Reshaping a nanobody's interface with a response regulator

The surface this nanobody covers is made of one face of a helix, the strand beside it, the adjoining loops and a lysine from a further helix. It mixes hydrophobic side chains with charged ones, and belongs to a response regulator from Cytophagales, of which the sequence here may be a single domain.

Target sequence: MMKKVECILLVDDDEATNYLNELMITELDLTEHLLQARNGKMALDLLQEHARQHQRLPNLILIDINMPVMDGFAFINAYRQLNLHSNPSLIAVLTTSPNASDMERVRNIGINDYIVKPLTEQILLKLLEKL

Starting nanobody (VHH) sequence: EVQLQASGGGLVQPGGSLRLSCAASGITVSEAFMSWYRQAPGKQREVVATITTDGITAYQDSVEGRFTISRDMAKNTVYLQMNSLKPEDTAVYFCNAFRSSSRGEDYWGQGTQVTVSS

Here is the predicted structure of the unmutated complex.
Amino acid sequence: MMKKVECILLVDDDEATNYLNELMITELDLTEHLLQARNGKMALDLLQEHARQHQRLPNLILIDINMPVMDGFAFINAYRQLNLHSNPSLIAVLTTSPNASDMERVRNIGINDYIVKPLTEQILLKLLEKL
Amino acid sequence: EVQLQASGGGLVQPGGSLRLSCAASGITVSEAFMSWYRQAPGKQREVVATITTDGITAYQDSVEGRFTISRDMAKNTVYLQMNSLKPEDTAVYFCNAFRSSSRGEDYWGQGTQVTVSS
């Protein structure tokens, strides 16, 4: 039986993608809390506010690396510099168009989960097994 | 002990093709990110192609559409098929295995020379 995690954060600038992923996650009853942001800046602000209010921080962050305002790389770097809690989130990076330099960049910042969109039930369940 | 043996380089005319092979021992190619890098004289080593543990492939923009990375689990070998070769593809090509453990372990093979010249 799949473990239910406390909090998942979705970061994607495409509203339709966020909605479809939300629907999948809620229908599978995978998390107590689902957080969403449409760019890295919104995601950072939301996480800082949750930390300040002693609210749950995500066990899993699913982030699109190609976003306006603040891309996924900038978000990951900024989030880690904040050191909001000692049990860091599992971060998985999503892309529609894989690129070797981006993949190396993701690897070099210690992210092992690189996913080509669309996010599927099988991919999501596999990620949750790592928690 | 992990060993990566790259082979298949050589001299080829522009527009030609080569297939590089990377035979692995001490590591299973499906359990690591397998990559080809290249280094031209006086330049830094750069990633050319990667295949993830899940089989997702990605390429450097300059080779996309011309190069194909693949793997053969039965032979524990990774390939780089290089088509439509250009003089700027001239470099020493290296096979890399990256095991995504908590320590982030990199393994490098010896290079194989690819020379594209008329």

Residues are numbered sequentially along each chain, not by an antibody scheme. Every structure here is a model, and every effect on binding is predicted from those models rather than measured.

At the start, the binder's Phe33, Thr50, Thr52 and Ala58 gather around the target's Met103, while its Tyr37, Asn96, Phe98 and Asp106 engage the target's Arg107. Each variant is built on, and compared with, the best design so far, called the template.

Where T50S, T52S and N96F are made together, the binder's predicted affinity falls steeply. The two CDR2 threonines pack against the target's Met103, and serine removes a methyl group from each. In CDR3, phenylalanine cannot replace the hydrogen bond from Asn96 to the target's Arg107. The variant has no reliable modelled pose, and any of these losses could be responsible.

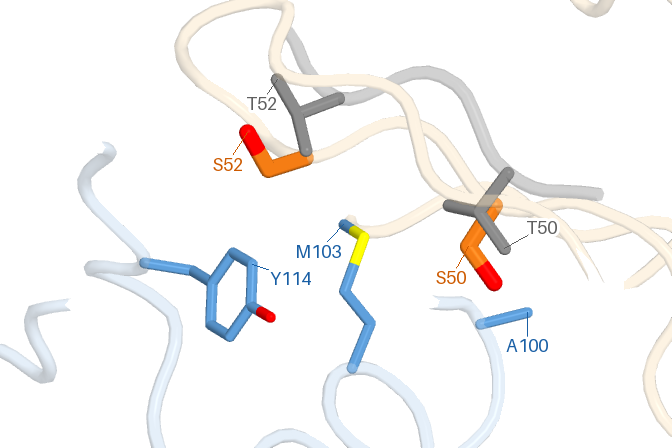
T50S and T52S near the target's Ala100, Met103 and Tyr114, with old side chains in gray, new ones in orange and target residues in blue. Dashes in these pictures mark polar contacts in a single prediction; a bond that most other predictions lack is treated as absent in the text.

The A58I and F98D variant's affinity probably sinks far below the template's. The binder's Ala58 lies against the target's Pro98, Asn99, Ala100 and Met103, where a branched side chain may not fit. Aspartate at binder position 98 might seem a good partner for the target's Arg107, but it removes the ring that packs against that arginine. No convincing complex emerges to separate these explanations.

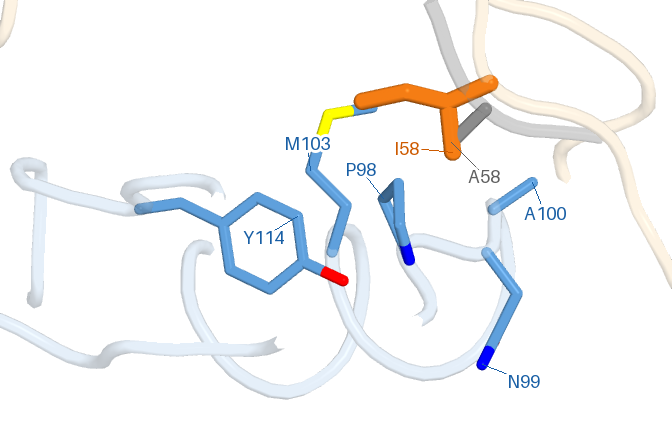
A58I beside the target's Pro98, Asn99, Ala100 and Met103.

The predicted effect of I56L with A58L is strongly negative. In CDR2, Ile56 rests on the target's Val116, and leucine keeps its volume while moving the branch point. Leucine at position 58 again adds bulk where alanine is already surrounded. The binder can no longer be placed with confidence, which suggests that hydrophobicity is not enough without the matching shape.

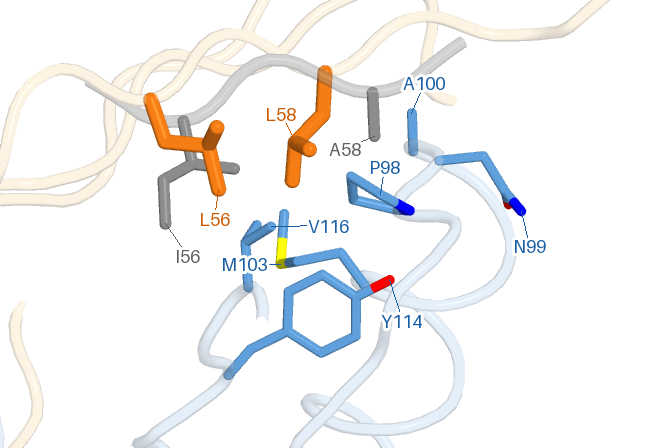
I56L and A58L with the target's Pro98, Met103, Tyr114 and Val116.

Where Y59F is made, the computed affinity is preserved. Binder residue 59 forms a backbone-to-backbone hydrogen bond with the target's Ala100, and phenylalanine makes it just as tyrosine does. The hydroxyl appears dispensable, but removing it gains nothing, so the template stays.

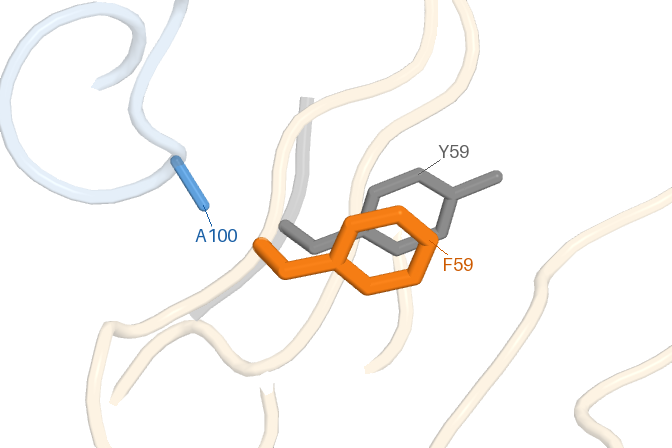
Y59F next to the target's Ala100.

The T28S, S100P and S102R variant's affinity probably stays level with the template's. Binder positions 28 and 102 have no lasting contact with the target before or after. Pro100 in CDR3 packs on the target's Asn112, as serine does, and adds a backbone hydrogen bond to it, while the binder's Ile56 picks up the target's Met103. These extra contacts bring no clear advantage, and the mutations are not kept.

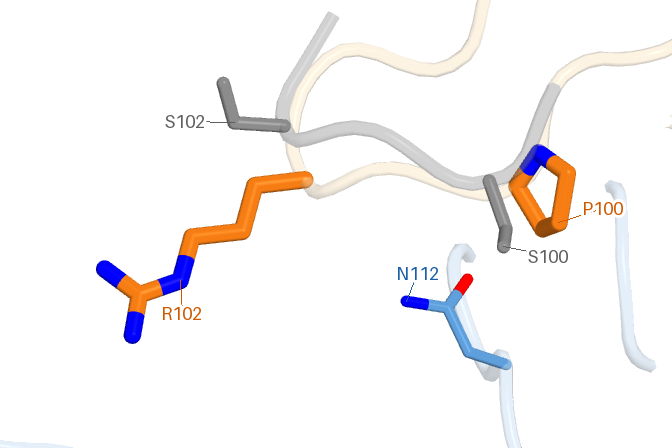
S100P and S102R, with the target's Asn112.

The effect of A58L, Y59R and D106T on binding is predicted to be severely negative. Threonine cannot keep the salt bridge between the binder's Asp106 and the target's Arg107. Leucine may again crowd position 58, and arginine brings a charge to the residue whose backbone bonds to the target's Ala100. With no dependable pose, the damage cannot be divided among them.

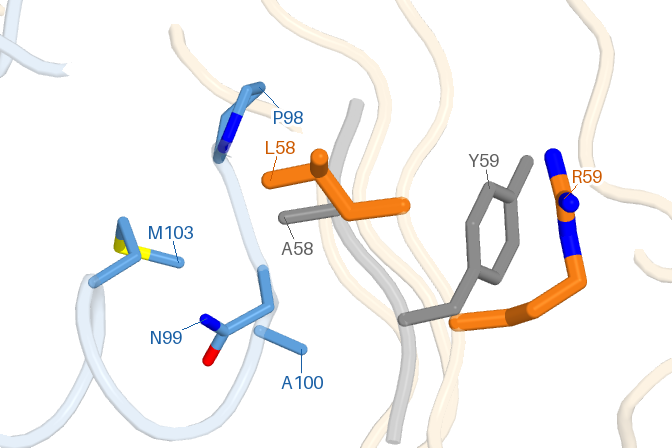
A58L and Y59R near the target's Pro98, Asn99, Ala100 and Met103.

Where F33H and T52V are combined, the predicted affinity drops sharply. Both original residues, in CDR1 and CDR2 respectively, touch the target's Met103. Histidine offers that methionine a smaller, more polar ring, while valine swaps threonine's hydroxyl for a methyl. Either could upset the fit, and the model finds no settled binding position.

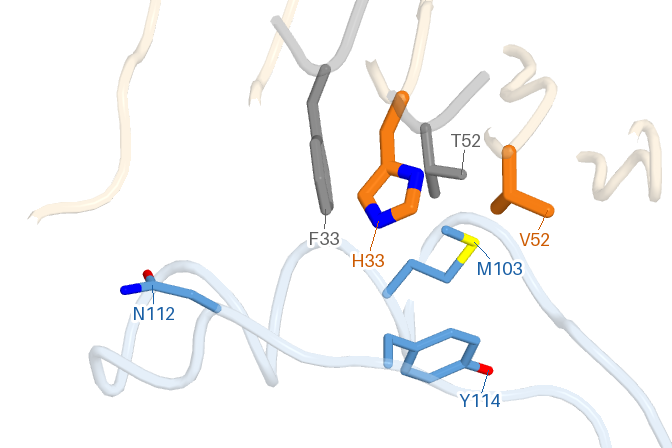
F33H and T52V with the target's Met103, Asn112 and Tyr114.

The F33N variant's affinity probably sinks below the template's. A small polar amide replaces the ring that lies on the target's Met103, and the pose becomes uncertain. Because this mutation comes alone, it points to a need for a sizeable nonpolar surface at binder position 33.

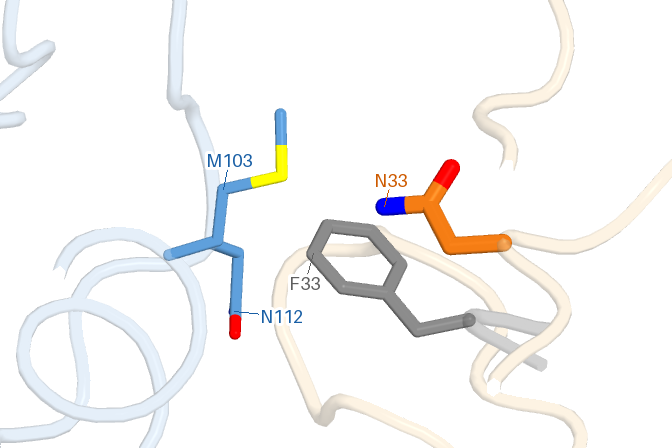
F33N beside the target's Met103 and Asn112.

The predicted effect of F33W on binding is positive. Phenylalanine packs only on the target's Met103, whereas tryptophan also reaches its Arg107, Asn112 and Tyr114. The binder's Ile56 gains contact with that methionine too. The broader ring seems to fill available space between the target's helix and strand. This variant becomes the template.

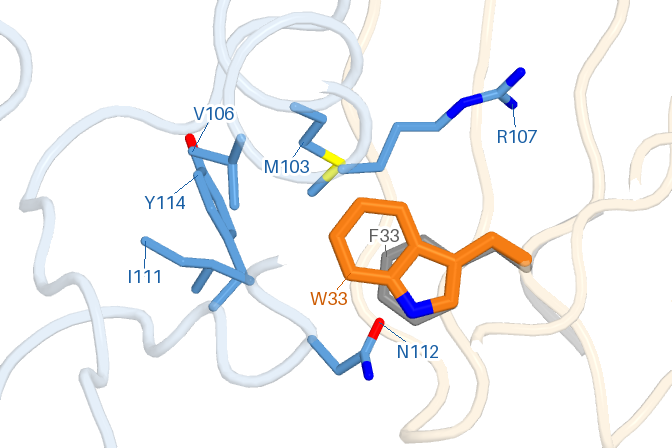
F33W among the target's Met103, Arg107, Asn112 and Tyr114.

Where W33Y is made, the modelled affinity falls a long way. Tyrosine hydrogen bonds to the backbone of the target's Asn112 and Tyr114, but tryptophan's packing is gone, as is the contact between the binder's Ile56 and the target's Met103. The new bonds apparently do not repay that loss, perhaps because a hydroxyl must give up bonds to water to make them.

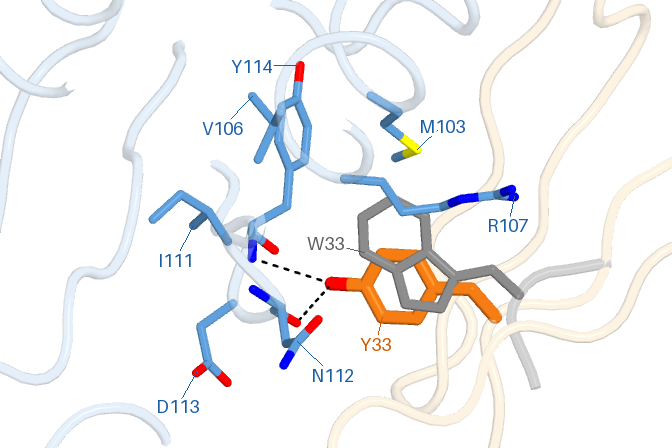
W33Y with the target's Met103, Arg107, Asn112 and Tyr114.

The T50A and A58L variant's affinity probably ends up far below the template's. Alanine trims the binder's Thr50, which rests on the target's Met103, while leucine enlarges Ala58, which now touches the target's Pro98, Asn99 and Met103. No credible pose results. Every enlargement of position 58 so far accompanies a large predicted loss, which suggests crowding, although none comes on its own.

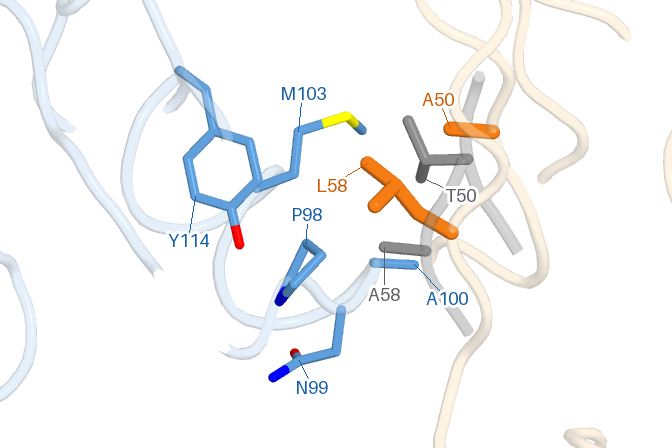
T50A and A58L near the target's Pro98, Asn99, Ala100 and Met103.

The computed effect of I56S, Y59L and F98L is strongly negative. Serine takes away the hydrophobic bulk that the binder's Ile56 sets against the target's Met103 and Val116, and leucine replaces the flat ring of Phe98 on the target's Arg107. Position 59 could in principle keep its backbone bond, so the other two are likelier causes, but the complex is too uncertain to tell.

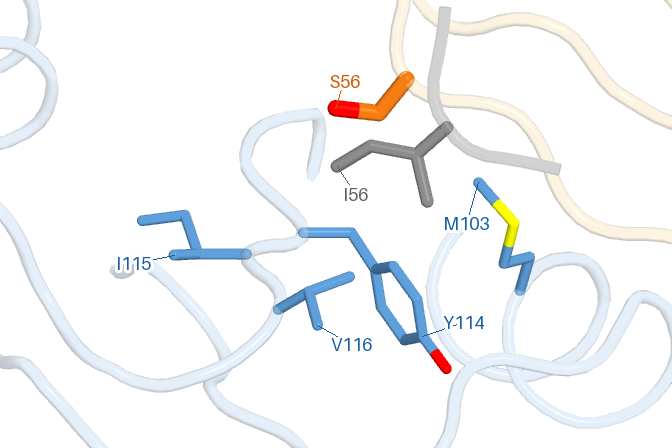
I56S beside the target's Met103, Tyr114 and Val116.

Where S35Y, I56V and N96K are made together, the expected affinity plunges. The binder's Ser35 only grazes the target's Arg107, and tyrosine needs much more room. Lysine replaces Asn96, a hydrogen bond partner of that arginine, with a like charge. Valine shortens Ile56 by one carbon, a milder change. The model yields no trustworthy pose, and crowding or repulsion near the arginine is a plausible reason.

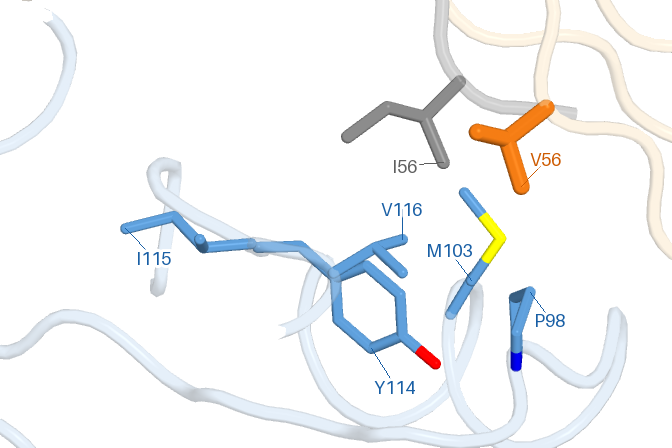
I56V with the target's Pro98, Met103, Tyr114 and Val116.

The Y59L and S100E variant's affinity probably matches the template's. The binder's Leu59 keeps the backbone bond to the target's Ala100, so an aromatic ring appears unnecessary there. Glu100 still packs on the target's Asn112, though without the hydrogen bond that serine makes in this template. Both positions seem tolerant, and the template is unchanged.

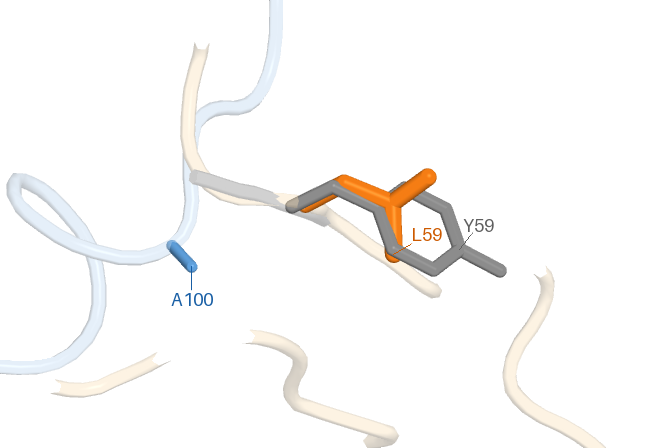
Y59L next to the target's Ala100.

The effect of Y59G with S100P is predicted to be positive. Even without a side chain, binder residue 59 holds its backbone bond to the target's Ala100. Pro100 packs on the target's Asn112 but lacks serine's hydrogen bond, and the binder's Ile56 now also reaches the target's Tyr114. Glycine may let CDR2 settle differently and proline may stiffen CDR3, but the contacts do not show which matters, and S100P earlier appeared in a neutral variant. Both mutations join the template.

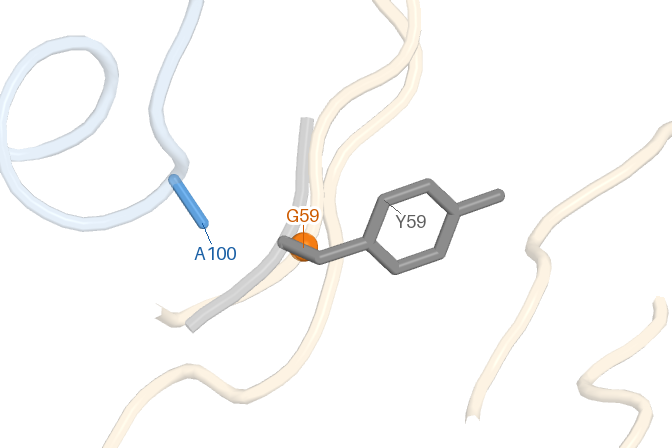
Y59G next to the target's Ala100.

Where I56V, A58G and D106E are combined, the predicted affinity climbs. The binder's Val56 keeps the target's Tyr114 and Val116 and trades its Met103 for Pro98. Gly58 only brushes the target stretch that alanine packs against, and the binder's Thr52 leaves the methionine. Glu106 preserves the salt bridge to the target's Arg107 with a longer reach. Smaller side chains may let CDR2 sit more comfortably, though no single mutation can take the credit. All three are carried forward, including I56V, which fared badly in different company.

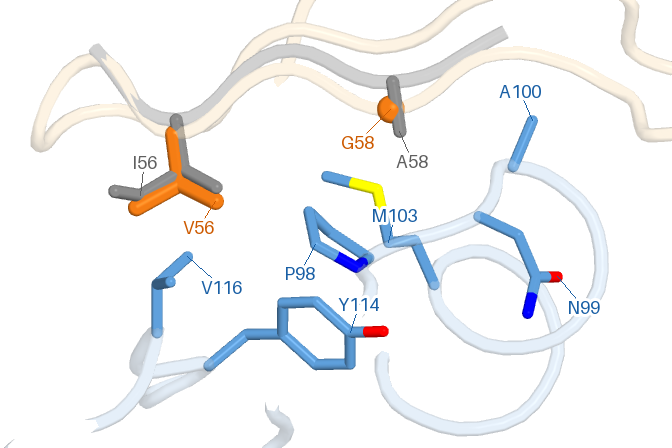
I56V and A58G with the target's Pro98, Met103, Tyr114 and Val116.

The S30D, S102R and R103G variant's affinity probably holds at the template's level. None of these binder positions, one in CDR1 and two in CDR3, touches the target consistently with either residue. Rearranging charges away from the contact surface seems to matter little, and the mutations are left out.

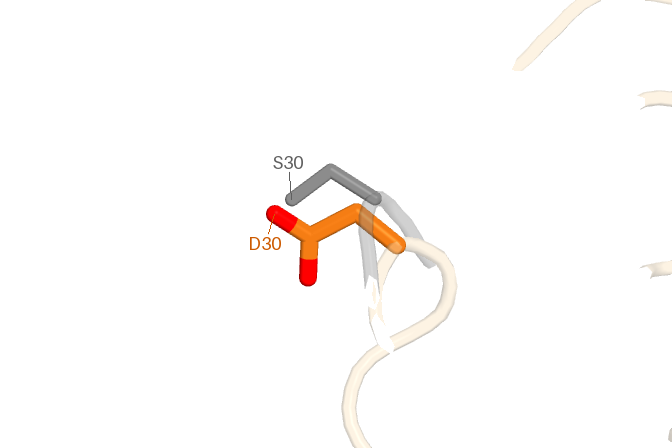
S30D, with no target residue near enough to be drawn.

The predicted effect of W33F, which restores the starting residue, is strongly negative. Phenylalanine keeps contact with the target's Arg107 and Asn112 but loses its Met103 and Tyr114. The binder's Val56 regains the methionine, yet this does not compensate. Even with CDR2 reshaped, the larger ring seems needed to span the site, and Trp33 stays.

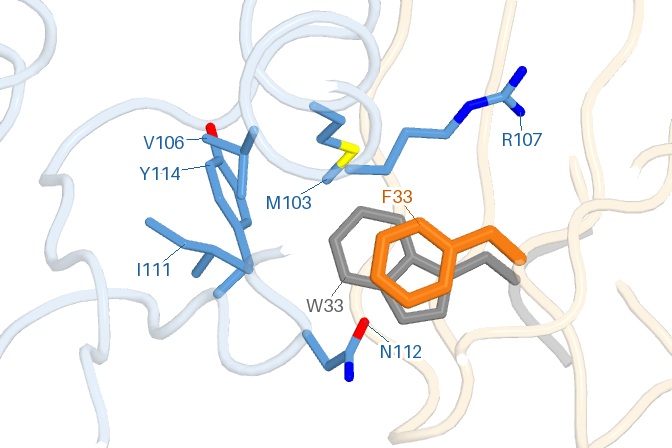
W33F among the target's Met103, Arg107, Asn112 and Tyr114.

The best design overall carries F33W, I56V, A58G, Y59G, S100P and D106E. It is predicted to bind far better than the starting nanobody, and its interface is modelled with confidence.

Final sequence: EVQLQASGGGLVQPGGSLRLSCAASGITVSEAWMSWYRQAPGKQREVVATITTDGVTGGQDSVEGRFTISRDMAKNTVYLQMNSLKPEDTAVYFCNAFRPSSRGEEYWGQGTQVTVSS

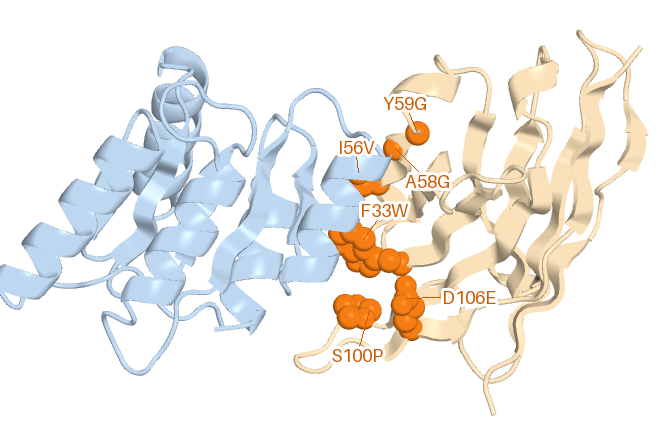
The whole final complex, with the target in pale blue, the binder in pale orange and side chains that differ from the start as orange spheres.

For this target, the predictions most clearly favor tryptophan at binder position 33, covering the target's Met103, Arg107, Asn112 and Tyr114. Phenylalanine, tyrosine and asparagine all do less well there. They also favor a compact CDR2, with Thr50 on the target's Met103, a branched hydrophobic residue such as valine at 56 over the target's Pro98, Tyr114 and Val116, and glycine or alanine at 58. Binder position 59 contributes through its backbone and accepts several uncharged residues, with glycine in the best design.

Around the target's Arg107, the favored arrangement is hydrogen bonds from the binder's Tyr37 and Asn96, the ring of Phe98, and an acidic residue at 106. At the edges, the binder's Pro100 rests on the target's Asn112, and its Asp54 pairs with the target's Lys126 despite lying near the like-charged Asp113. From the framework, Tyr37 and Val47 meet the target's Glu104, and Gln60 bonds to the target's Ser101.

The predictions argue against shrinking residue 33 and, less directly because those mutations come in groups, against adding bulk at 58, trimming Thr50, making 56 polar or stripping the target's Arg107 of its partners. The changes tried at binder positions 28, 30, 102 and 103 offer no predicted gain.